# Designing an antibody Fv against the PH domain of human pleckstrin homology domain-containing family F member 2

Target: VLIGEGVLTKLCRKKPKARQFFLFNDILVYGNIVIQKKKYNKQHIIPLENVTIDSIKDEGDLRNGWLIKTPTKSFAVYAATATEKSEWMNHINKCVT

Starting Fv, numbered sequentially along each chain: VH: QVQLVQSGAEVKKPGASVKVSCKVSGYTDDLAAMHWVRQAPGKGLEWMGGFTLIFRKAIYAQKFQGRVTMTEDTSTDTAYMELSSLRSEDTAVYYCATSNSIELYSSAFDPWGQGTLVTVSS VL: QSVVTQPPSVSAAPGQKVTISCSGSSSNIGRNGVSWYQQLPGTAPKLLIYDNSRRASGIPDRFSGSKSGTSATLGITGLQTGDEADYYCGTYDSSLKGNVFGGGTKLTVL

Modelled complex:
Amino acid sequence: VLIGEGVLTKLCRKKPKARQFFLFNDILVYGNIVIQKKKYNKQHIIPLENVTIDSIKDEGDLRNGWLIKTPTKSFAVYAATATEKSEWMNHINKCVT
Amino acid sequence: QVQLVQSGAEVKKPGASVKVSCKVSGYTDDLAAMHWVRQAPGKGLEWMGGFTLIFRKAIYAQKFQGRVTMTEDTSTDTAYMELSSLRSEDTAVYYCATSNSIELYSSAFDPWGQGTLVTVSS
Amino acid sequence: QSVVTQPPSVSAAPGQKVTISCSGSSSNIGRNGVSWYQQLPGTAPKLLIYDNSRRASGIPDRFSGSKSGTSATLGITGLQTGDEADYYCGTYDSSLKGNVFGGGTKLTVL
Repeated sequence: VLIGEGVLTKLCRKKPKARQFFLFNDILVYGNIVIQKKKYNKQHIIPLENVTIDSIKDEGDLRNGWLIKTPTKSFAVYAATATEKSEWMNHINKCVT
Repeated sequence: QVQLVQSGAEVKKPGASVKVSCKVSGYTDDLAAMHWVRQAPGKGLEWMGGFTLIFRKAIYAQKFQGRVTMTEDTSTDTAYMELSSLRSEDTAVYYCATSNSIELYSSAFDPWGQGTLVTVSS
Repeated sequence: QSVVTQPPSVSAAPGQKVTISCSGSSSNIGRNGVSWYQQLPGTAPKLLIYDNSRRASGIPDRFSGSKSGTSATLGITGLQTGDEADYYCGTYDSSLKGNVFGGGTKLTVL
């Protein structure tokens, strides 16, 4: 069941990039933003059963961020507003028991 | 798909410094940190520190604090580990290894470079 | 002395099963995931197991890992002569604020 979706800034090795995120009750999915209505080029599917999240302190231009930790990787995402961050984190926490 | 190729073996005298390079190819967005691990001849693995590629922040094992510097040149996709004030017990094979975790808590290092032998002798 | 200990050696015949232990404390294995590495003679370490029990890509299922309390175990079934190597566990230690490895276990296949 889809819980929510939106664009978050994901930190990547060389620079931050915008990514489309979809939260379902049991998985988190993200991929490249498809401008021309082409479907997702490279989707990343993260099972939520072993995911934890932690808030990240605001620093300079990197604001409203949190860390997503999974068994295979961890990465940082940043929302546009503090309210959006709080909503995302609350919804993710509800899904990960 | 990520491959790590390290610089060649080096022979140094006590008191000198060495800078080992680790060239990264086959990038993915998931590559988050570079770690450095050494192994003295006939001995086990010893973690020296890690460099978060995204935050560009290094954390060093206490044993090496003050003697080691870990950096990356993003224009050449090359990570560096520099160890100063070399002593004979620093003779070891030095490995670079990657992690998909930006914090240093997840110690799943894959892949590893081929290793660089550094010999410190007078 | 590493804060995480392993037996220095183990041996078994081809086709048999062997286990390698990794003993730590609440500041390391008790709180953090454990990884296992194989180091064949003259080569770099290779990741076998991460997050206690997950196999790395390309690792056959005769390699397994588990954790209980402050101890972890690597299991190898159907031993082959090519399994002769040094094996290391690794984890994070919150007291040292760094990654630690066990001292290594030499596996001899007789």

No binding was measured; every structure and effect described here is a computed prediction.

## Step 1: heavy-chain Asn100 to Leu

Asn100, in CDR-H3, rests against the target's Lys73 and makes a backbone-to-backbone hydrogen bond with Ser74. Judged against the starting design, our initial reference, the variant's predicted hold is neither firmer nor looser. Leucine keeps both interactions, though heavy-chain Asp30 stops packing on Lys73. A main-chain bond needs no particular side chain, which probably explains the tolerance. Asn100 stays.

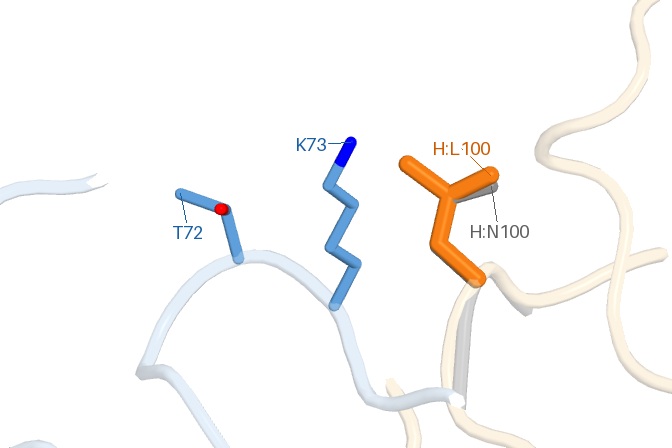
Heavy-chain Asn100 to Leu beside target Thr72 and Lys73, with the old side chain gray, the new one orange and target residues blue. Here and below, any dashes link polar atoms that lie close in one sampled model; the text counts only contacts that most of the models share.

## Step 2: heavy-chain Ser101 to His

The next CDR-H3 residue, Ser101, only grazes the target's Lys73 and Ser74. With histidine, predicted binding goes up sharply. His101 lies against target Thr72 and Lys73 and hydrogen-bonds to the backbone of Pro71. The ring seems to cover surface that serine is too small to reach. This variant becomes the reference.

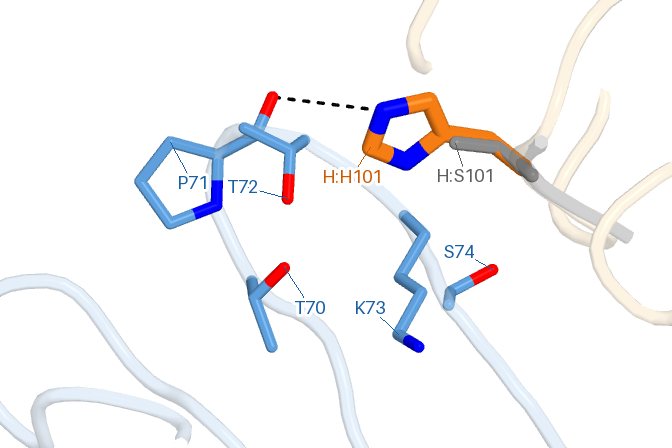
Heavy-chain Ser101 to His, with target residues Thr70 through Ser74.

## Step 3: heavy-chain Asp29 to Pro

Asp29, in CDR-H1, touches the target's Cys12 and forms salt bridges with Lys17 and Arg19. The mutation produces essentially unaltered binding in the model. Proline makes no lasting contact, so those salt bridges apparently add little, as is common for exposed ion pairs competing with water. Asp29 is retained.

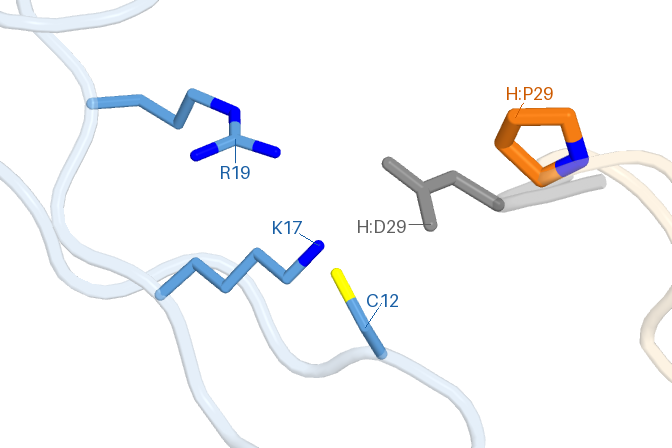
Heavy-chain Asp29 to Pro, with target Cys12, Lys17 and Arg19.

## Step 4: heavy-chain His101 to Trp

His101 bonds to the target's Pro71 backbone and packs against Thr72 and Lys73. Tryptophan basically leaves predicted binding as it was. It covers the same residues plus Ser74, and bonds to the Thr70 backbone instead. Heavy-chain Asn100 and light-chain Tyr50 also gain hydrogen bonds, to the target backbone at Thr72 and Pro71 respectively. Either aromatic ring appears to serve, with no net reward for the added contacts, and the reference keeps histidine.

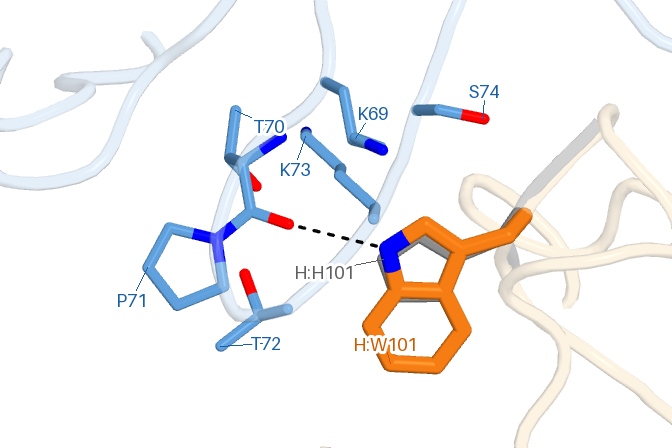
Heavy-chain His101 to Trp, with target residues Lys69 through Ser74.

## Step 5: heavy-chain Ile102 to His

Ile102, in CDR-H3, nestles against the target's Leu67, Ser74 and Phe75, and its backbone hydrogen-bonds to Ser74. Compared with the reference, the variant's modelled hold is looser. Histidine preserves the hydrogen bond and the Leu67 contact but no longer packs on Ser74 or Phe75. A flat, polar ring is probably a poorer match for this greasy patch than a branched hydrocarbon. Ile102 stays.

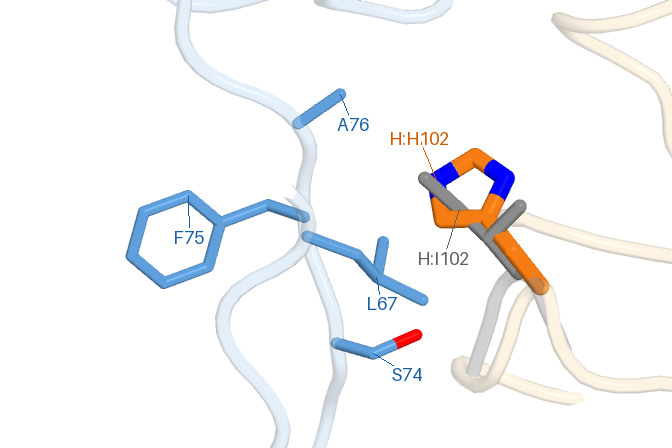
Heavy-chain Ile102 to His, with target Leu67, Ser74, Phe75 and Ala76.

## Step 6: light-chain Tyr50 to Glu

Tyr50 is a framework residue that brushes the target's Pro71 and Thr72. With glutamate, predicted binding goes down. Glu50 just reaches Pro71; light-chain Arg54 picks up Thr72, while heavy-chain Ile102 loses its packing on target Leu67. The tyrosine may help seat CDR-H3, which would make it more important than its faint contacts suggest. The mutation is dropped.

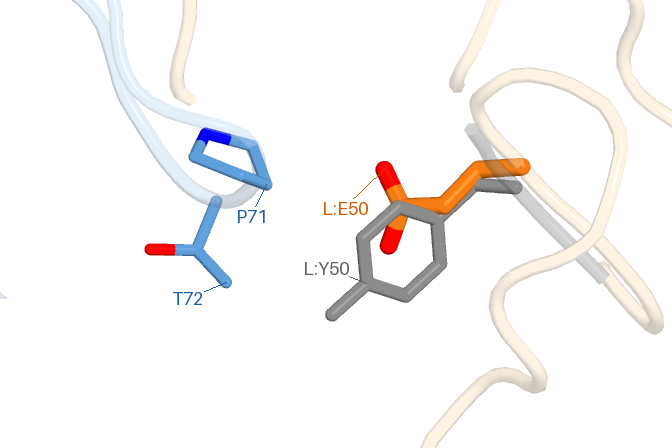
Light-chain Tyr50 to Glu, with target Pro71 and Thr72.

## Step 7: light-chain Arg54 to Ile

Arg54, in CDR-L2, leans on the target's Pro71. The mutation yields weaker computed binding. Isoleucine still packs on Pro71, so the contacts do not explain the loss. Arginine's length or charge may matter, and it remains in the reference.

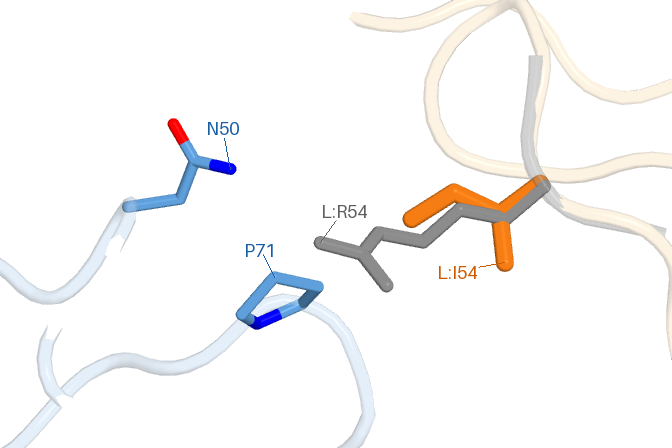
Light-chain Arg54 to Ile, with target Asn50 and Pro71.

## Step 8: heavy-chain Glu103 to Lys

Glu103, in CDR-H3, lies along the target's Lys69 and hydrogen-bonds to Ser74. Lysine reduces predicted binding drastically. The variant cannot be placed on the target with any confidence, so there are no new contacts to read. Putting a positive charge beside Lys69 while removing a hydrogen-bond acceptor is a plausible cause. Glu103 stays.

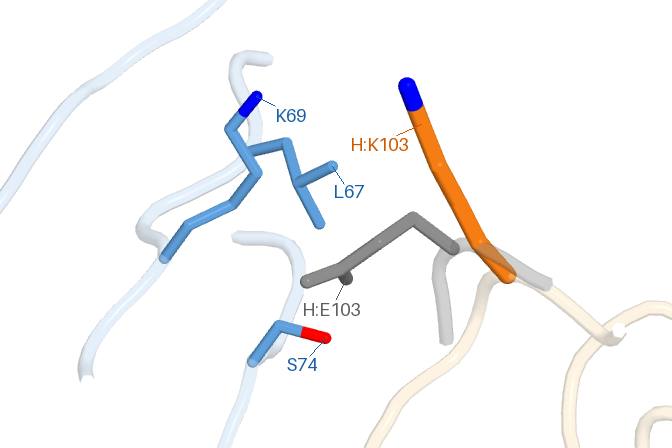
Heavy-chain Glu103 to Lys, with target Leu67, Lys69 and Ser74.

## Step 9: heavy-chain Ile54 to Arg

Ile54, in CDR-H2, sits against the target's Leu11, Cys12 and Arg13. Set against the reference, the variant's predicted grip is about the same. The pose shifts, however, and Arg54 packs on target Leu67 instead. In the heavy chain, Leu53 gains contact with target Cys12, and His101 packs on and bonds to Ser74. Meanwhile heavy-chain Phe55 leaves target Leu11, and Ile102 loses its Leu67 contact and its bond to Ser74. Gains and losses seem to cancel, and Ile54 is kept.

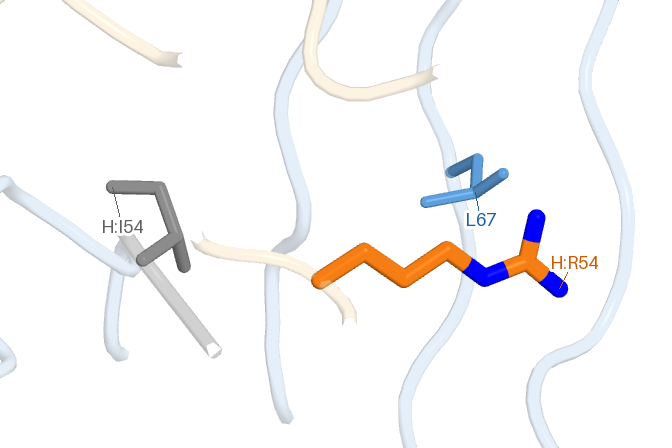
Heavy-chain Ile54 to Arg near target Leu67, with the old binder laid onto the new pose.

## Step 10: heavy-chain Asp30 to Thr

Asp30, in CDR-H1, packs against the target's Lys73 and forms a salt bridge with it. With threonine, modelled binding falls. The neutral side chain hardly reaches the lysine and cannot pair with its charge. This bridge seems to matter more than those of heavy-chain Asp29, perhaps because it holds a lysine that CDR-H3 also packs against. Asp30 stays.

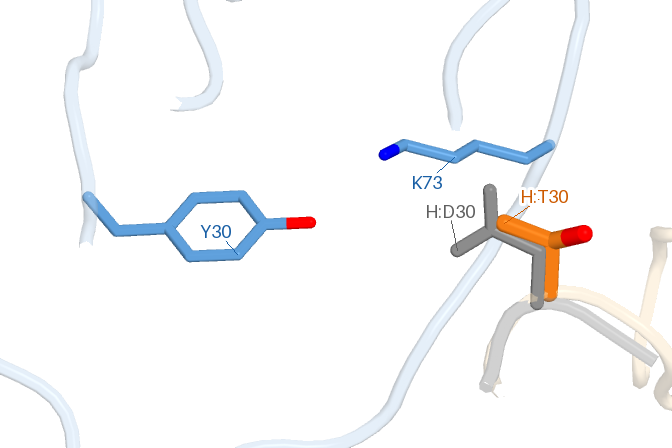
Heavy-chain Asp30 to Thr, with target Tyr30 and Lys73.

## Step 11: heavy-chain His101 to Asn

His101 holds its ring against the target's Thr72 and Lys73 while bonding to the Pro71 backbone. Asparagine gives much weaker predicted binding. It only skims target Thr70, Lys73 and Ser74, and heavy-chain Ile102 comes away from Phe75. Asparagine can sometimes mimic histidine's hydrogen bonding, but like serine it seems too small to fill this site. The reference is unchanged.

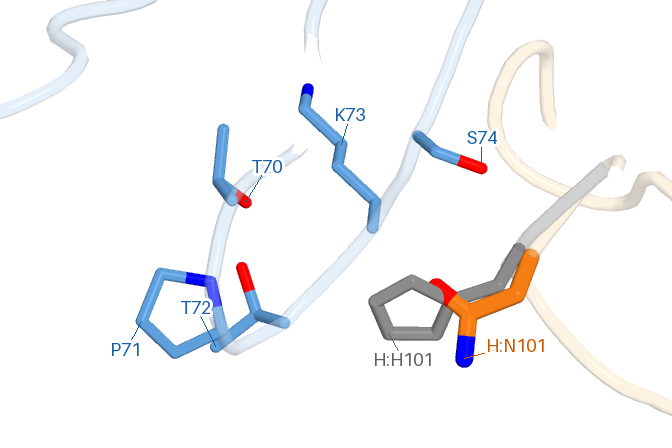
Heavy-chain His101 to Asn, with target residues Thr70 through Ser74.

## Step 12: heavy-chain Glu103 to Gln

Glu103 contacts the target's Lys69 and hydrogen-bonds to Ser74. Glutamine cuts expected binding severely. Gln103 loses both interactions and merely brushes target Leu67. Since glutamine has nearly the same shape as glutamate, this result and the lysine variant together point to the negative charge as the important feature. Glu103 is retained.

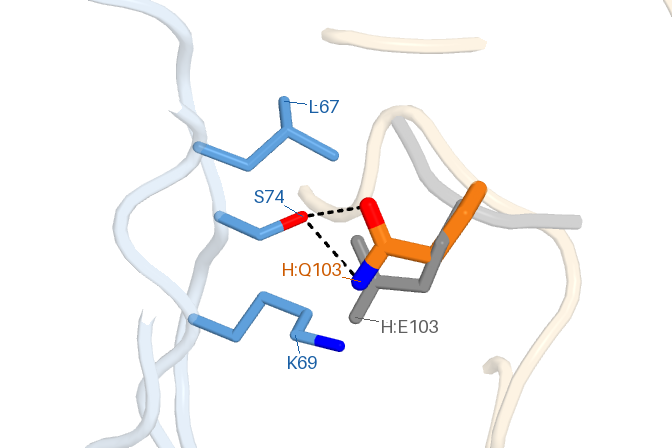
Heavy-chain Glu103 to Gln, with target Leu67, Lys69 and Ser74.

## Step 13: heavy-chain Phe109 to Trp

Phe109, near the end of CDR-H3, makes no persistent contact with the target. Relative to the reference, the variant's predicted hold is firmer. Tryptophan makes no such contact either, so direct interactions cannot account for the gain. The larger ring might brace the loop's base or the junction of the two chains, though that is conjecture. This variant, carrying His101 and Trp109, becomes the reference.

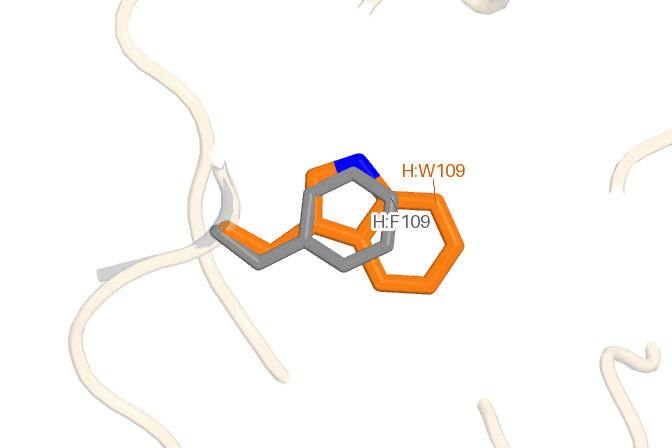
Heavy-chain Phe109 to Trp, with no target residue close enough to draw.

## Step 14: heavy-chain His101 to Asn, with Trp109 present

In this reference, His101 bonds to the target backbone at Pro71 and Lys73 and packs on Thr72 and Lys73. With asparagine, predicted binding again goes down steeply. Asn101 touches Lys73 and bonds to the Ser74 backbone, but gives up Pro71 and Thr72. Heavy-chain Asp29 gains salt bridges to target Lys17 and Arg19, and Asp30 gains one to Lys10, yet these apparently cannot make up for the missing ring. His101 stays.

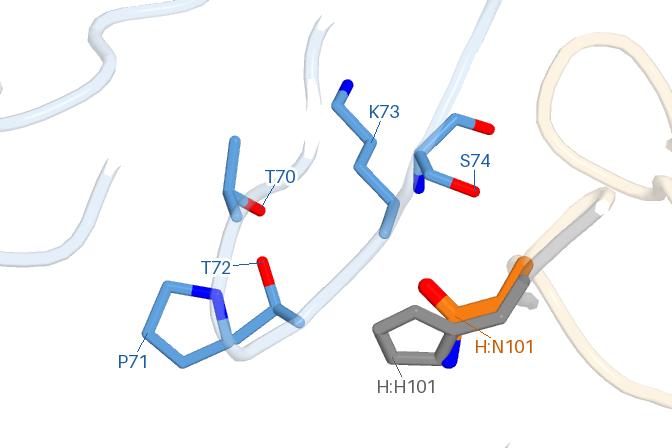
Heavy-chain His101 to Asn in the Trp109 background, with target residues Thr70 through Ser74.

## Step 15: heavy-chain Thr52 to Asn

Thr52, in CDR-H2, has no regular partner on the target. The mutation produces no real change in computed binding. Asparagine does not engage the target either, and exchanging small polar residues here probably disturbs little. Thr52 is kept.

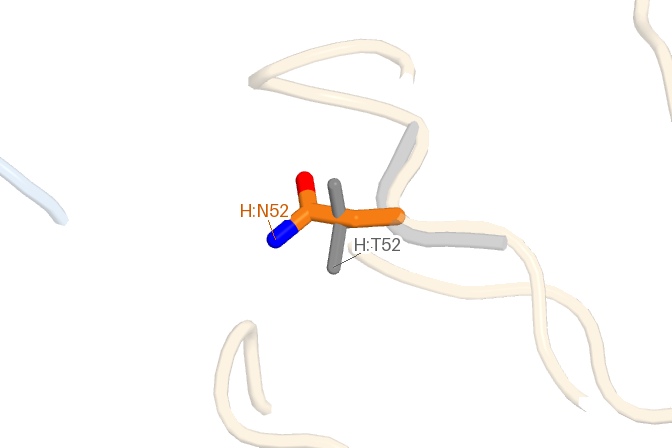
Heavy-chain Thr52 to Asn, with no target residue near enough to show.

## Step 16: heavy-chain Glu103 to Lys, with Trp109 present

Glu103 still rests on the target's Lys69 and bonds to Ser74. Lysine greatly reduces predicted binding in this background too. Once more, no reliable pose emerges, consistent with a need for negative charge beside Lys69. The mutation is discarded.

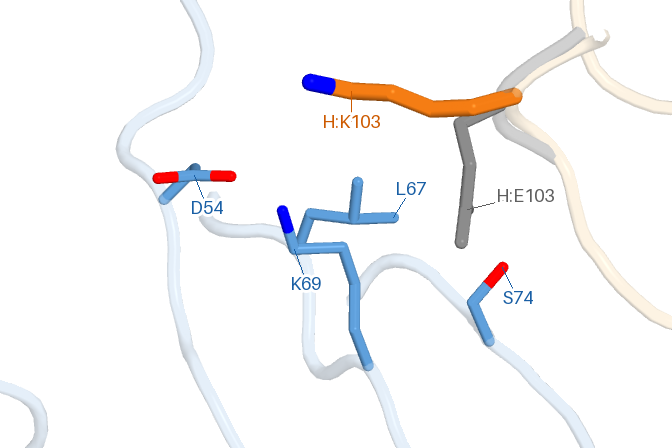
Heavy-chain Glu103 to Lys in the Trp109 background, with target Asp54, Leu67, Lys69 and Ser74.

## Step 17: heavy-chain His101 to Gln

His101 covers the target's Thr72 and Lys73 and bonds to the backbone of Pro71 and Lys73. Judged against the reference, the variant's predicted hold is looser, though the drop is smaller than with asparagine. Gln101 packs on Lys73 and hydrogen-bonds to the backbone at Thr70, Pro71 and Ser74, as well as to the Ser74 side chain. It loses the Thr72 packing, however, and heavy-chain Tyr105 loses its bond to target Lys69. Glutamine's longer reach seems to help, but hydrogen bonds do not appear to replace an aromatic face. His101 stays.

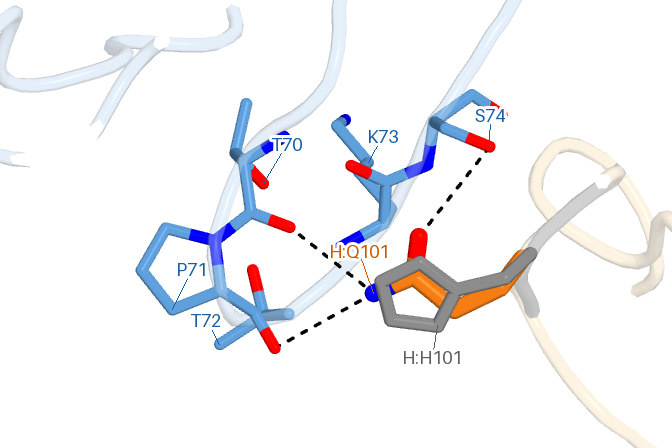
Heavy-chain His101 to Gln, with target residues Thr70 through Ser74.

## The resulting design

The best design carries two heavy-chain mutations, Ser101 to His and Phe109 to Trp. It is predicted to bind far better than the starting Fv, with moderate confidence in the modelled interface.

Final sequence: VH: QVQLVQSGAEVKKPGASVKVSCKVSGYTDDLAAMHWVRQAPGKGLEWMGGFTLIFRKAIYAQKFQGRVTMTEDTSTDTAYMELSSLRSEDTAVYYCATSNHIELYSSAWDPWGQGTLVTVSS VL: QSVVTQPPSVSAAPGQKVTISCSGSSSNIGRNGVSWYQQLPGTAPKLLIYDNSRRASGIPDRFSGSKSGTSATLGITGLQTGDEADYYCGTYDSSLKGNVFGGGTKLTVL

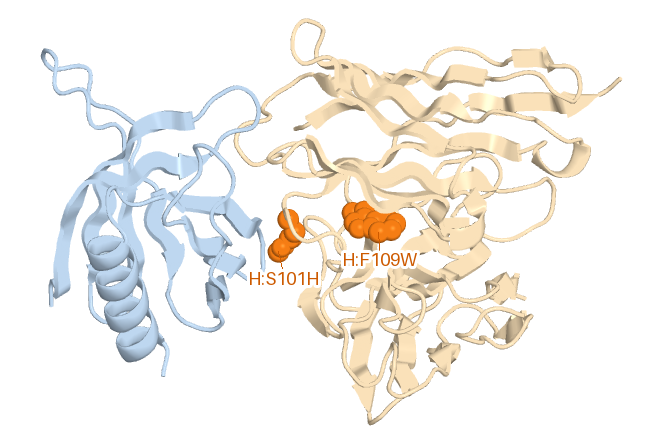
The whole final complex, with the target pale blue, the binder pale orange and the side chains that differ from the start as orange spheres.

## What this target wants from a binder

The predictions favor a binder that grips the target from Leu67 to Phe75, mainly through CDR-H3. In the heavy chain, they favor an aromatic ring at 101, histidine or tryptophan, against target Thr72 and Lys73; hydrophobic isoleucine at 102 against Leu67 and Phe75; glutamate at 103 beside Lys69 and Ser74; and aspartate at 30 paired with Lys73. Tryptophan is preferred at heavy-chain 109, apparently indirectly, and light-chain Tyr50 and Arg54 are worth keeping near target Pro71.

Heavy-chain positions 29, 52, 54 and 100 each tolerate the one substitution tried. In the final model, heavy-chain Leu31 and CDR-H2 also cover target Leu11 to Arg13, and framework Glu72 and Asp77 form salt bridges in the target's Arg13–Lys14 patch, although those acids are untested.

The changes to avoid, by these predictions, are removing or reversing the charge at heavy-chain 103, neutralizing Asp30, putting a polar ring at 102, and using a small or amide side chain at 101, even one that adds hydrogen bonds.